Designing a minibinder for a bacterial toxin, one step at a time

An arginine projects from a helix of our target, a bacterial cytotoxic translational repressor from a toxin-antitoxin stability system. Its long stem offers a packing surface, while its charged tip can form salt bridges and hydrogen bonds. The starting design, a 94-residue minibinder, engages it in all these ways.

Target sequence: MNYEIVLKKKVLKNLRKLPLWVQKKVALLLKDLKEKGPEQPKWQNYSKLSQTKYHCHLGTSWVACWHHQQNRLTIEVYYVGSREKAPY

Starting binder: RKKFLKEFYNSISLWFDLAAEKIGDKLKGLLEEAKELFEEAIKAAEKKFSDEVEDLFYEALGEIFNLYTDADNDKKAEKYIKRIKKLLKKIMAQ

Modelled complex:
Amino acid sequence: MNYEIVLKKKVLKNLRKLPLWVQKKVALLLKDLKEKGPEQPKWQNYSKLSQTKYHCHLGTSWVACWHHQQNRLTIEVYYVGSREKAPY
Amino acid sequence: RKKFLKEFYNSISLWFDLAAEKIGDKLKGLLEEAKELFEEAIKAAEKKFSDEVEDLFYEALGEIFNLYTDADNDKKAEKYIKRIKKLLKKIMAQ
């Protein structure tokens, strides 16, 4: 099953400011989200933040957050950035 | 402005390379054409940078993310590459 991945505009604007190795991790995560869906237990420090919100770490200082409503095929990545500024 | 262009160049170049690893062989030529236009668009933006040019680069970055996520679908990948080329041509026409 393939999901549609959408990045929030704020994420797109900030992505270019991240170290290139973090951007590469984002690409790998987007592929896994598309192919396997919103639950990503093999990613570092993966957890559900709520029934519809999820996160994982992209390394020691970097996190990604995404949103998925049940019975929908769209996953929205709404944060990629520092752990300290994460919206959780 | 020179700092912002370097960041766009580095980010878009990375994602072009990542997409090239995933797309079908017949699309690689079309993707290379888009990369050549990107190099020309960067040169054009160095001469005249504006908010409109910056917005067009953000749109191109978004289409490259779409290309990467759907690279295994030749119809979608081709469509995204053509959209990227169109955006890059708009940047050069500014």
């Amino acid at each position: 099953m393939n999901y549609e991945i959408v990045l929030k505009k704020k994420v797109l604007k900030n992505l270019r400011k991240l170290p290139l190795w973090v951007q590469k991790k984002v690409a790998l995560l987007l592929k896994d989200l598309k192919e396997k869906g919103p639950e990503q237990p093999k990613w570092q420090n993966y957890s559900k933040l709520s029934q519809t919100k999820y996160h994982c770490h992209l390394g020691t200082s970097w996190v990604a957050c995404w949103h998925h409503q049940q019975n929908r095929l769209t996953i929205e990545v709404y944060y990629v950035g520092s752990r300290e500024k994460a919206p959780y | 402005r020179k700092k912002f262009l370097k960041e766009f160049y580095n980010s878009i170049s990375l994602w072009f390379d990542l997409a090239a690893e995933k797309i079908g062989d017949k699309l690689k030529g079309l993707l290379e054409e888009a990369k050549e236009l990107f190099e020309e668009a960067i040169k054009a933006a160095e001469k005249k940078f504006s908010d409109e040019v910056e917005d067009l680069f953000y749109e191109a970055l978004g289409e490259i993310f779409n290309l990467y996520t759907d690279a295994d679908n030749d119809k979608k990948a081709e469509k995204y590459i053509k959209r990227i080329k169109k955006l890059l041509k708009k940047i050069m026409a500014q």

That arginine is target R16, surrounded by binder F4, E7, F8, S11 and Y58. The binder's first helix also lies against target L15, L20, Q23 and A27, while its third helix covers L7 and L12 and extends toward K34. Every structure here is a computer model, and every outcome is predicted from such models rather than measured.

Each step is compared with the reference, the best design so far. Edits carry forward only when they improve on it.

Problem: Binder K22, in the first helix, has no consistent contact with the target. What does K22R do?

Solution: Predicted affinity increases, and R22 enters the reference. The arginine grazes target K31 and E35. Its longer reach and broader charged tip may let it approach the acidic E35 more easily than lysine can.

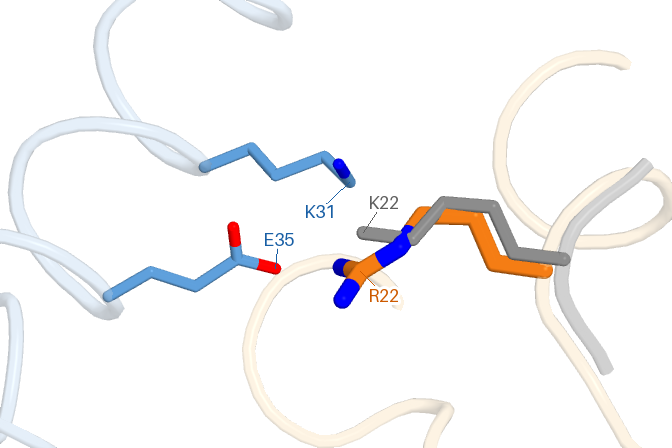
K22R beside target K31 and E35, with the old side chain in gray, the new one in orange and target residues in blue. Only one of the repeated predictions is pictured each time, with dashes for its possible hydrogen bonds; a bond that most other predictions lack is treated as absent in the text.

Problem: Binder R22 now sits at the fringe of target K31 and E35. How does R22W compare?

Solution: It brings a predicted loss, so R22 stays. Tryptophan brushes only K31. Binder L61 and Y68 pick up packing against target L12 and K31, respectively, but that apparently cannot make up for removing a positive charge near E35.

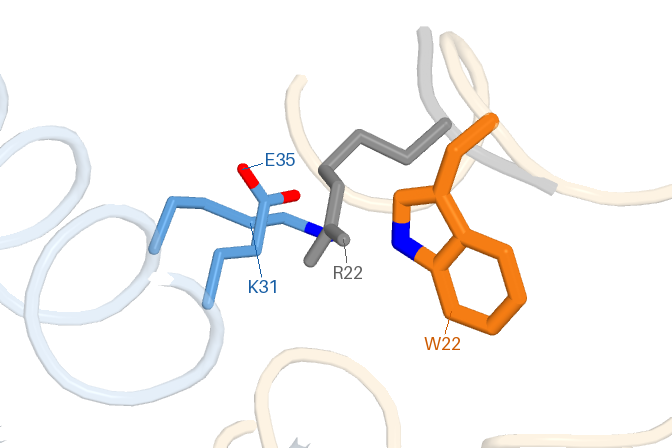
R22W with target K31 and E35.

Problem: Binder E7, in the first helix, lies against target R16 and forms a salt bridge with it. What happens when E7D shortens the side chain?

Solution: Predicted affinity is about the same, and E7 remains. Aspartate gives up the packing but keeps the salt bridge, suggesting that the extra carbon of glutamate adds little.

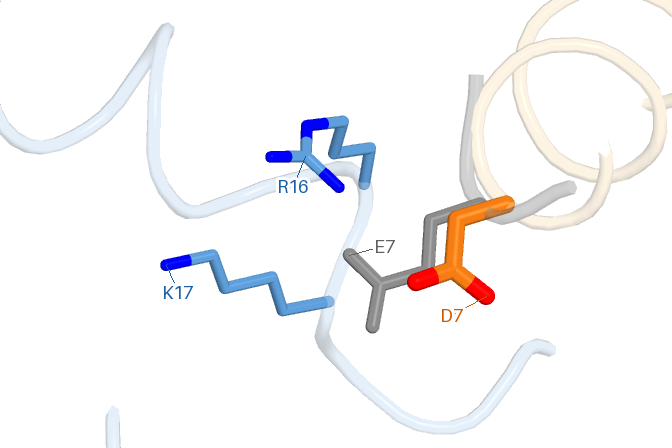
E7D with target R16 and K17.

Problem: In the first helix, binder W15 rests on target L15, V26, A27 and L30 and hydrogen-bonds to Q23. What is the effect of W15F?

Solution: Predicted affinity decreases, and the reference keeps W15. Phenylalanine retains only the A27 contact, and binder L14 separates from target L20. The smaller ring, which has no hydrogen-bond donor, probably fits this patch less completely.

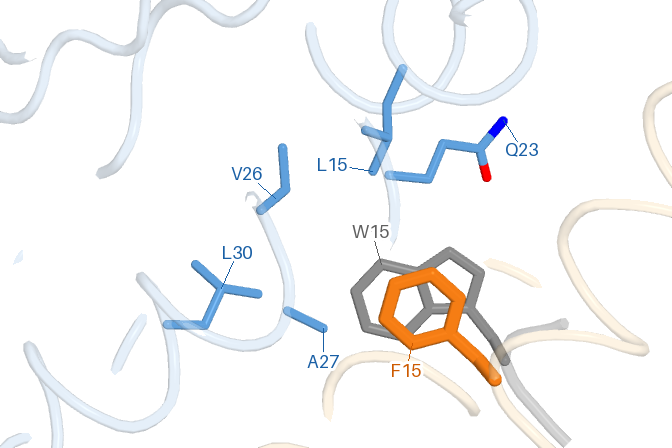
W15F among target L15, Q23, V26, A27 and L30.

Problem: Binder Y68, in the third helix, covers target A27 and hydrogen-bonds to its backbone. How does Y68I fare?

Solution: The predicted loss is large, and the edit is dropped. The binder can no longer be placed reliably, so there are no new contacts to read. A short, branched isoleucine presumably replaces neither the flat ring nor its hydroxyl.

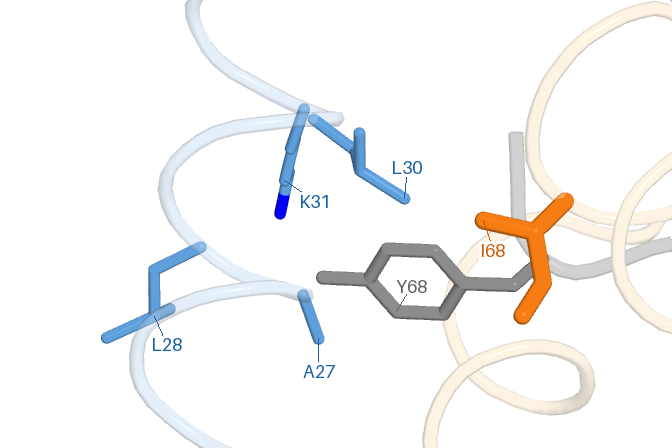
Y68I near target A27, L28, L30 and K31.

Problem: Binder S11, in the first helix, touches target R16 and hydrogen-bonds to Q23. What follows from S11D?

Solution: Predicted affinity decreases sharply, so S11 stays. The model settles on no dependable complex. An acid beside R16 might look attractive, but this spot may be too enclosed for a larger, charged group that prefers to stay in water.

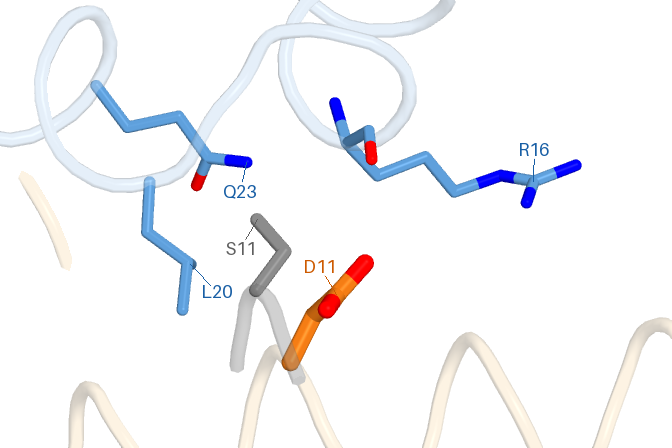
S11D with target R16, L20 and Q23.

Problem: S11A instead removes the hydroxyl from the same binder serine, between target R16 and Q23. Does it matter?

Solution: Predicted affinity hardly moves, and the reference is unchanged. Alanine still touches R16 but cannot hydrogen-bond to Q23. Elsewhere, binder L61 meets target L12, binder F65 trades target L12 and L15 for L30, and binder L14 leaves target L20. Together, the two edits suggest that being small and neutral matters more here than the hydrogen bond.

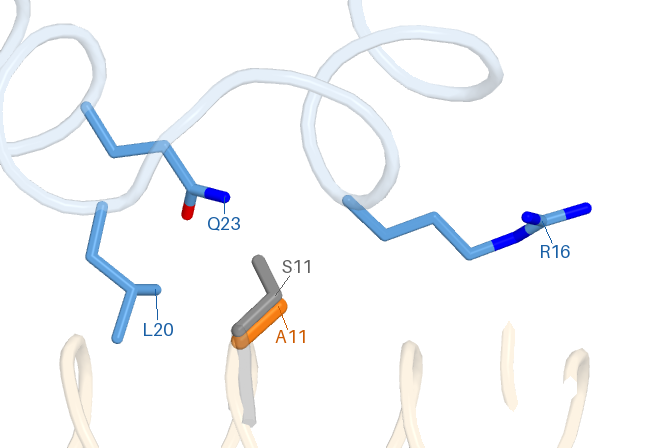
S11A with target R16, L20 and Q23.

Problem: Binder T69, in the third helix, sits against target L30 and shares a backbone hydrogen bond with K34. What does T69W bring?

Solution: A large predicted loss results, and T69 is retained. No trustworthy binding arrangement emerges. The likeliest explanation is that tryptophan crowds a place where the two backbones run close together.

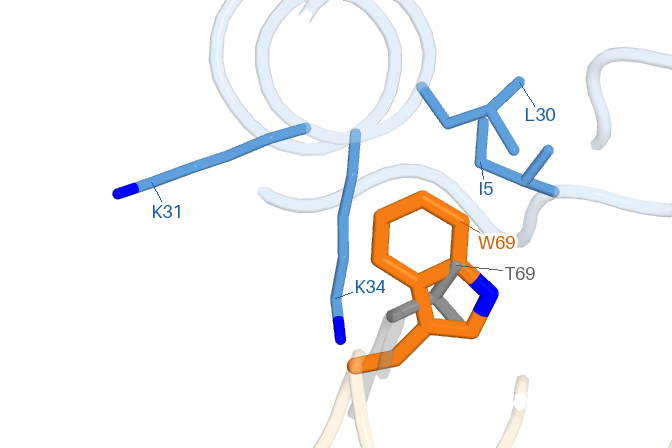
T69W near target I5, L30, K31 and K34.

Problem: Binder D72, in a loop, makes only glancing contact with target K34 in the reference. How does D72Y compare?

Solution: The prediction is essentially level, so D72 stays. Tyrosine lies against K34 and binder L61 meets target L12, but the backbone hydrogen bond between binder T69 and K34 disappears. These changes may cancel out.

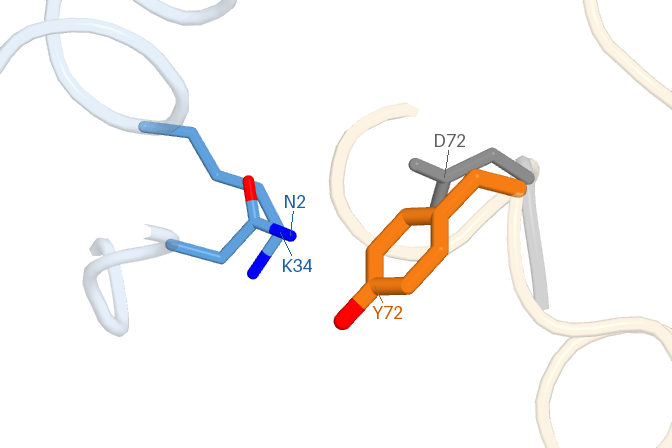
D72Y with target N2 and K34.

Problem: Y68W puts a larger aromatic where the binder's tyrosine meets target A27 and its backbone. What is the result?

Solution: Predicted affinity decreases steeply, and Y68 remains. The binder's position becomes uncertain. Aromatic character alone is apparently not enough, perhaps because tryptophan is wider and points its hydrogen-bond donor elsewhere.

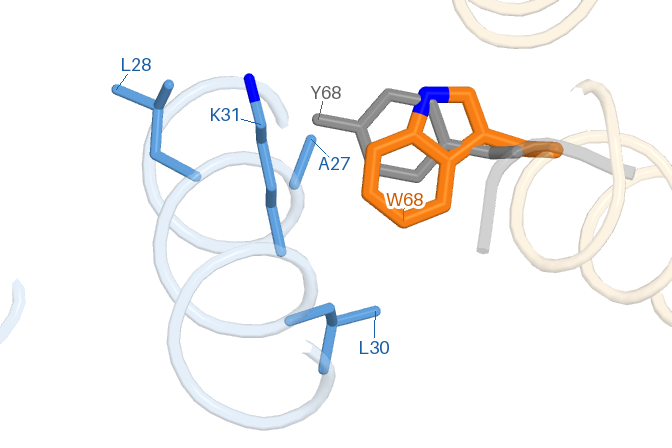
Y68W near target A27, L28, L30 and K31.

Problem: Binder A60, in the third helix, makes no lasting contact with the target. What does A60V do?

Solution: It gives a predicted gain and joins the reference. Valine also stays clear of the target, so direct contacts do not explain this. Binder Y58 gains a hydrogen bond to the backbone of target K13 and binder L61 meets target L12, while binder F4 leaves R16. Valine may subtly reposition the helix.

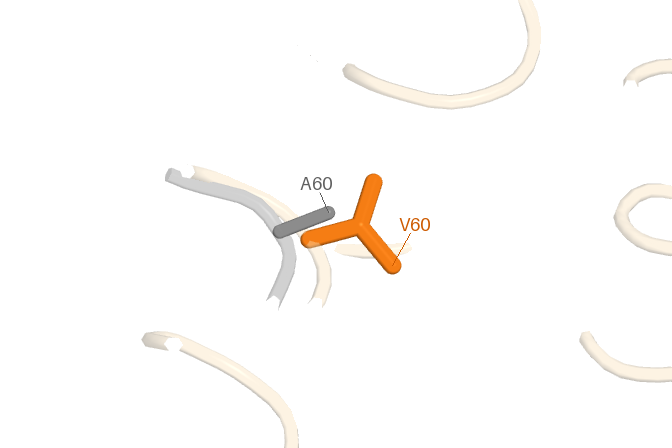
A60V, with no target residue close enough to be drawn.

Problem: Binder Y68 holds target A27 through both its ring and its hydroxyl. What happens when Y68F removes the hydroxyl?

Solution: Predicted affinity decreases, and tyrosine stays. The ring still covers A27, but the backbone hydrogen bond is gone, as is the one from binder Y58 to target K13. The loss is milder than with isoleucine or tryptophan, suggesting that ring shape and hydroxyl both contribute.

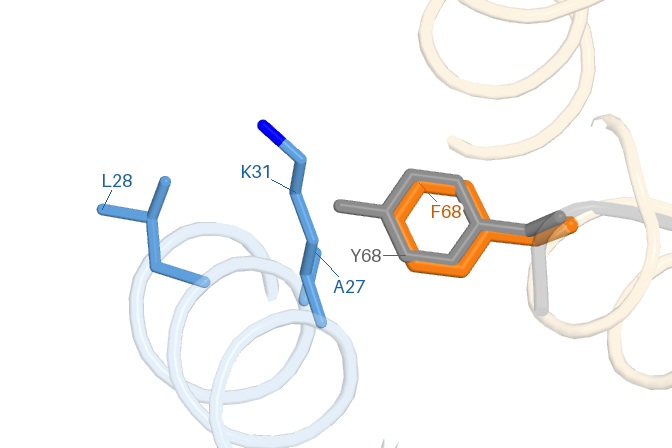
Y68F with target A27, L28 and K31.

Problem: Binder W15 currently touches target L15 and A27 and hydrogen-bonds to Q23. How does W15N fare?

Solution: There is a large predicted loss, leaving W15 in place. The modelled complex is too uncertain to interpret. Asparagine can donate a hydrogen bond, but is probably too short and polar for this largely hydrophobic patch.

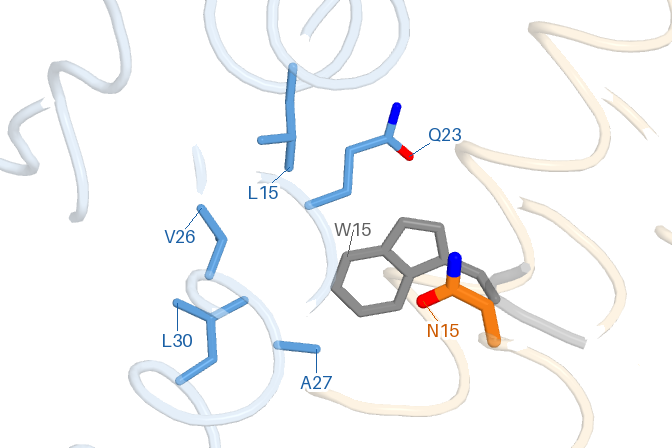
W15N among target L15, Q23, V26, A27 and L30.

Problem: With V60 in the reference, binder Y68 still engages target A27 and its backbone. What does Y68I do in this background?

Solution: Predicted affinity again decreases greatly, and the edit is discarded. Once more there is no reliable placement, which suggests that V60 does not ease the need for the ring.

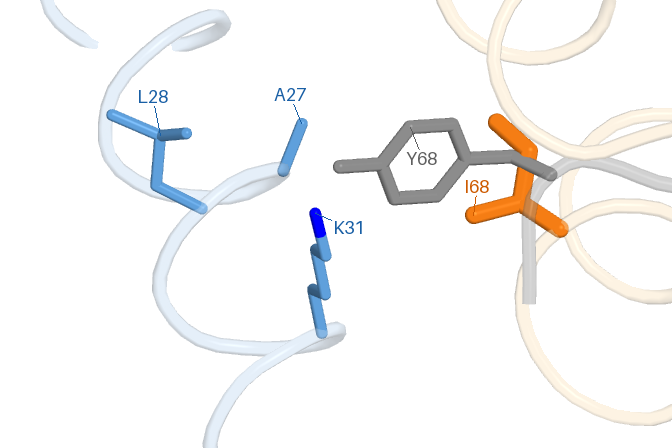
Y68I with target A27, L28 and K31.

Problem: Binder F8, in the first helix, leans on target R16, while binder D70, in the third, forms a salt bridge with target K34. What comes of F8I/D70N?

Solution: Predicted affinity increases, and both edits carry forward. I8 keeps the R16 contact, and N70 exchanges the salt bridge for a hydrogen bond to the backbone of target I5. Binder F4, W15 and T69 gain packing against target R16, L30 and I5, respectively, though binder Y58 loses its bond to K13. An amide can both donate and accept hydrogen bonds, which may suit the target's strand, but neither edit can be credited alone.

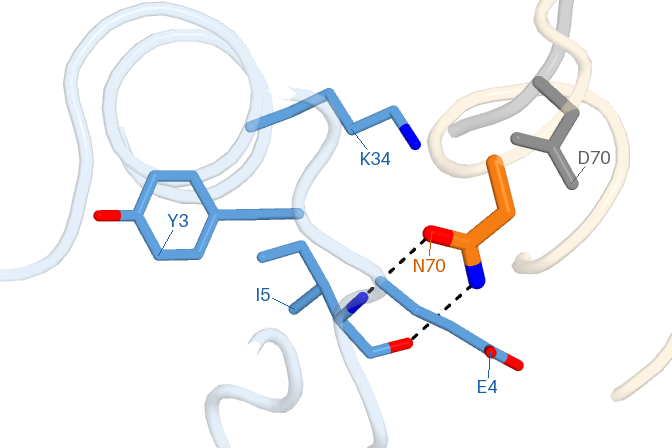
D70N near target Y3, E4, I5 and K34.

Problem: Binder I8 now rests against target R16. What is the effect of I8N?

Solution: The outcome is a predicted loss, so I8 stays. Asparagine only skims R16, although binder Y58 gains packing there. The arginine's hydrocarbon stem seems to prefer a nonpolar neighbor at this position.

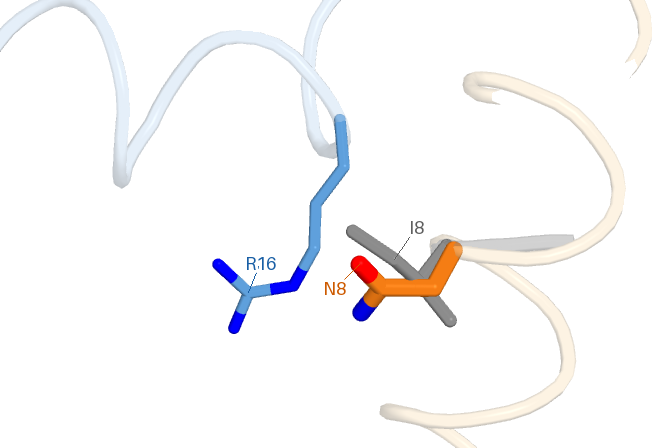
I8N beside target R16.

Problem: Binder F65, in the third helix, presses against target I5, L7 and L30. How does F65V compare?

Solution: Predicted affinity increases, and V65 enters the reference. Valine makes only light contact with target L7, L15 and L30. However, binder D55 gains a salt bridge to target K9, and binder Y58 settles against K9 and L12. Binder E7 and L61 lose packing with target R16 and L15, respectively. Removing bulk may let the third helix seat better along its length.

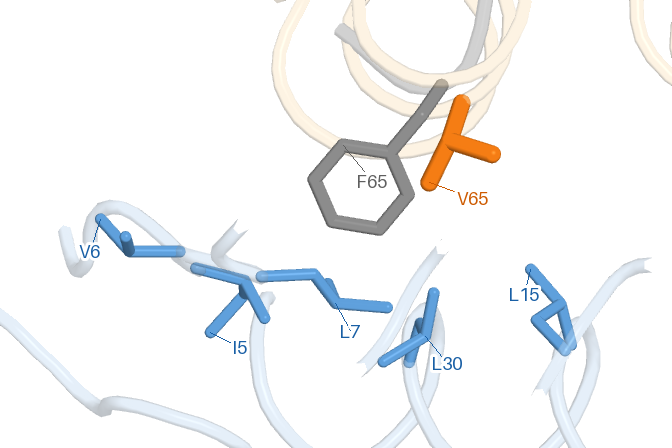
F65V among target I5, V6, L7, L15 and L30.

Problem: Binder W15 contacts target L15, A27 and Q23, while binder V65 grazes target L7, L15 and L30. What does W15M/V65Q do?

Solution: Predicted affinity is roughly unchanged, and neither edit is kept. M15 touches A27 without the Q23 hydrogen bond, and Q65 reaches L7. Binder E7 and Y68 gain packing, I8 and L14 lose some, the D55 salt bridge breaks, and R22 nears the like-charged target K31. Flexible, nonpolar methionine may be an adequate substitute, or one edit may offset the other.

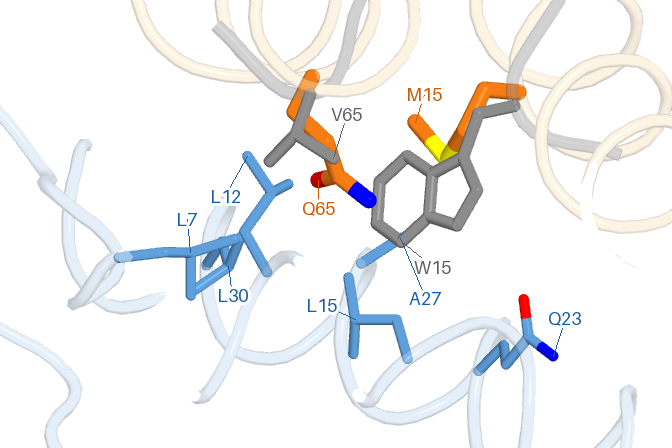
W15M/V65Q with target L7, L12, L15, Q23, A27 and L30.

The best design overall carries F8I/K22R/A60V/F65V/D70N. It shows a large predicted gain over the start, and its interface is modelled with confidence.

Final binder: RKKFLKEIYNSISLWFDLAAERIGDKLKGLLEEAKELFEEAIKAAEKKFSDEVEDLFYEVLGEIVNLYTNADNDKKAEKYIKRIKKLLKKIMAQ

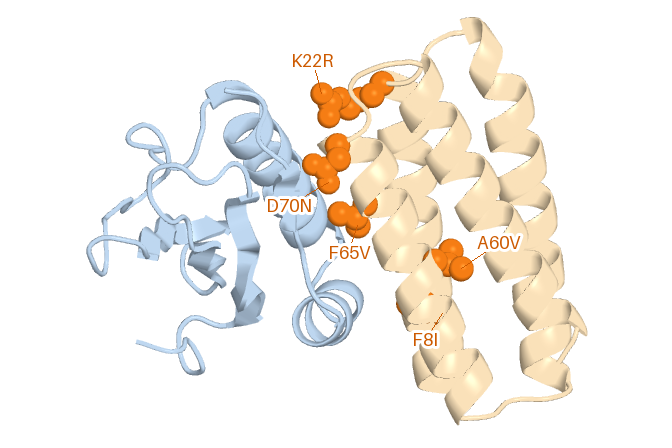
The whole final complex, with the target in pale blue, the binder in pale orange and side chains that differ from the start as orange spheres.

The predictions favor a binder whose first helix surrounds target R16, with an acid at position 7, a nonpolar side chain at 8 and a small, neutral one at 11. Binder position 15 suits a large hydrophobic residue over target L15 and A27, with tryptophan the best supported. Arginine at 22 pairs with target E35 in the final model.

On the binder's third helix, the clearest preference is tyrosine at 68, covering target A27 and bonding to its backbone. Valine is favored over alanine at 60 and over phenylalanine at 65. At one end, binder D55 and Y58 engage the target helix around K9. At the other, binder T69 and N70 meet the strand at target I5, although N70 is never tested alone.

The predictions argue against aspartate at binder position 11, asparagine at 8 or 15, phenylalanine at 15, tryptophan at 22 or 69, and every tested replacement for Y68.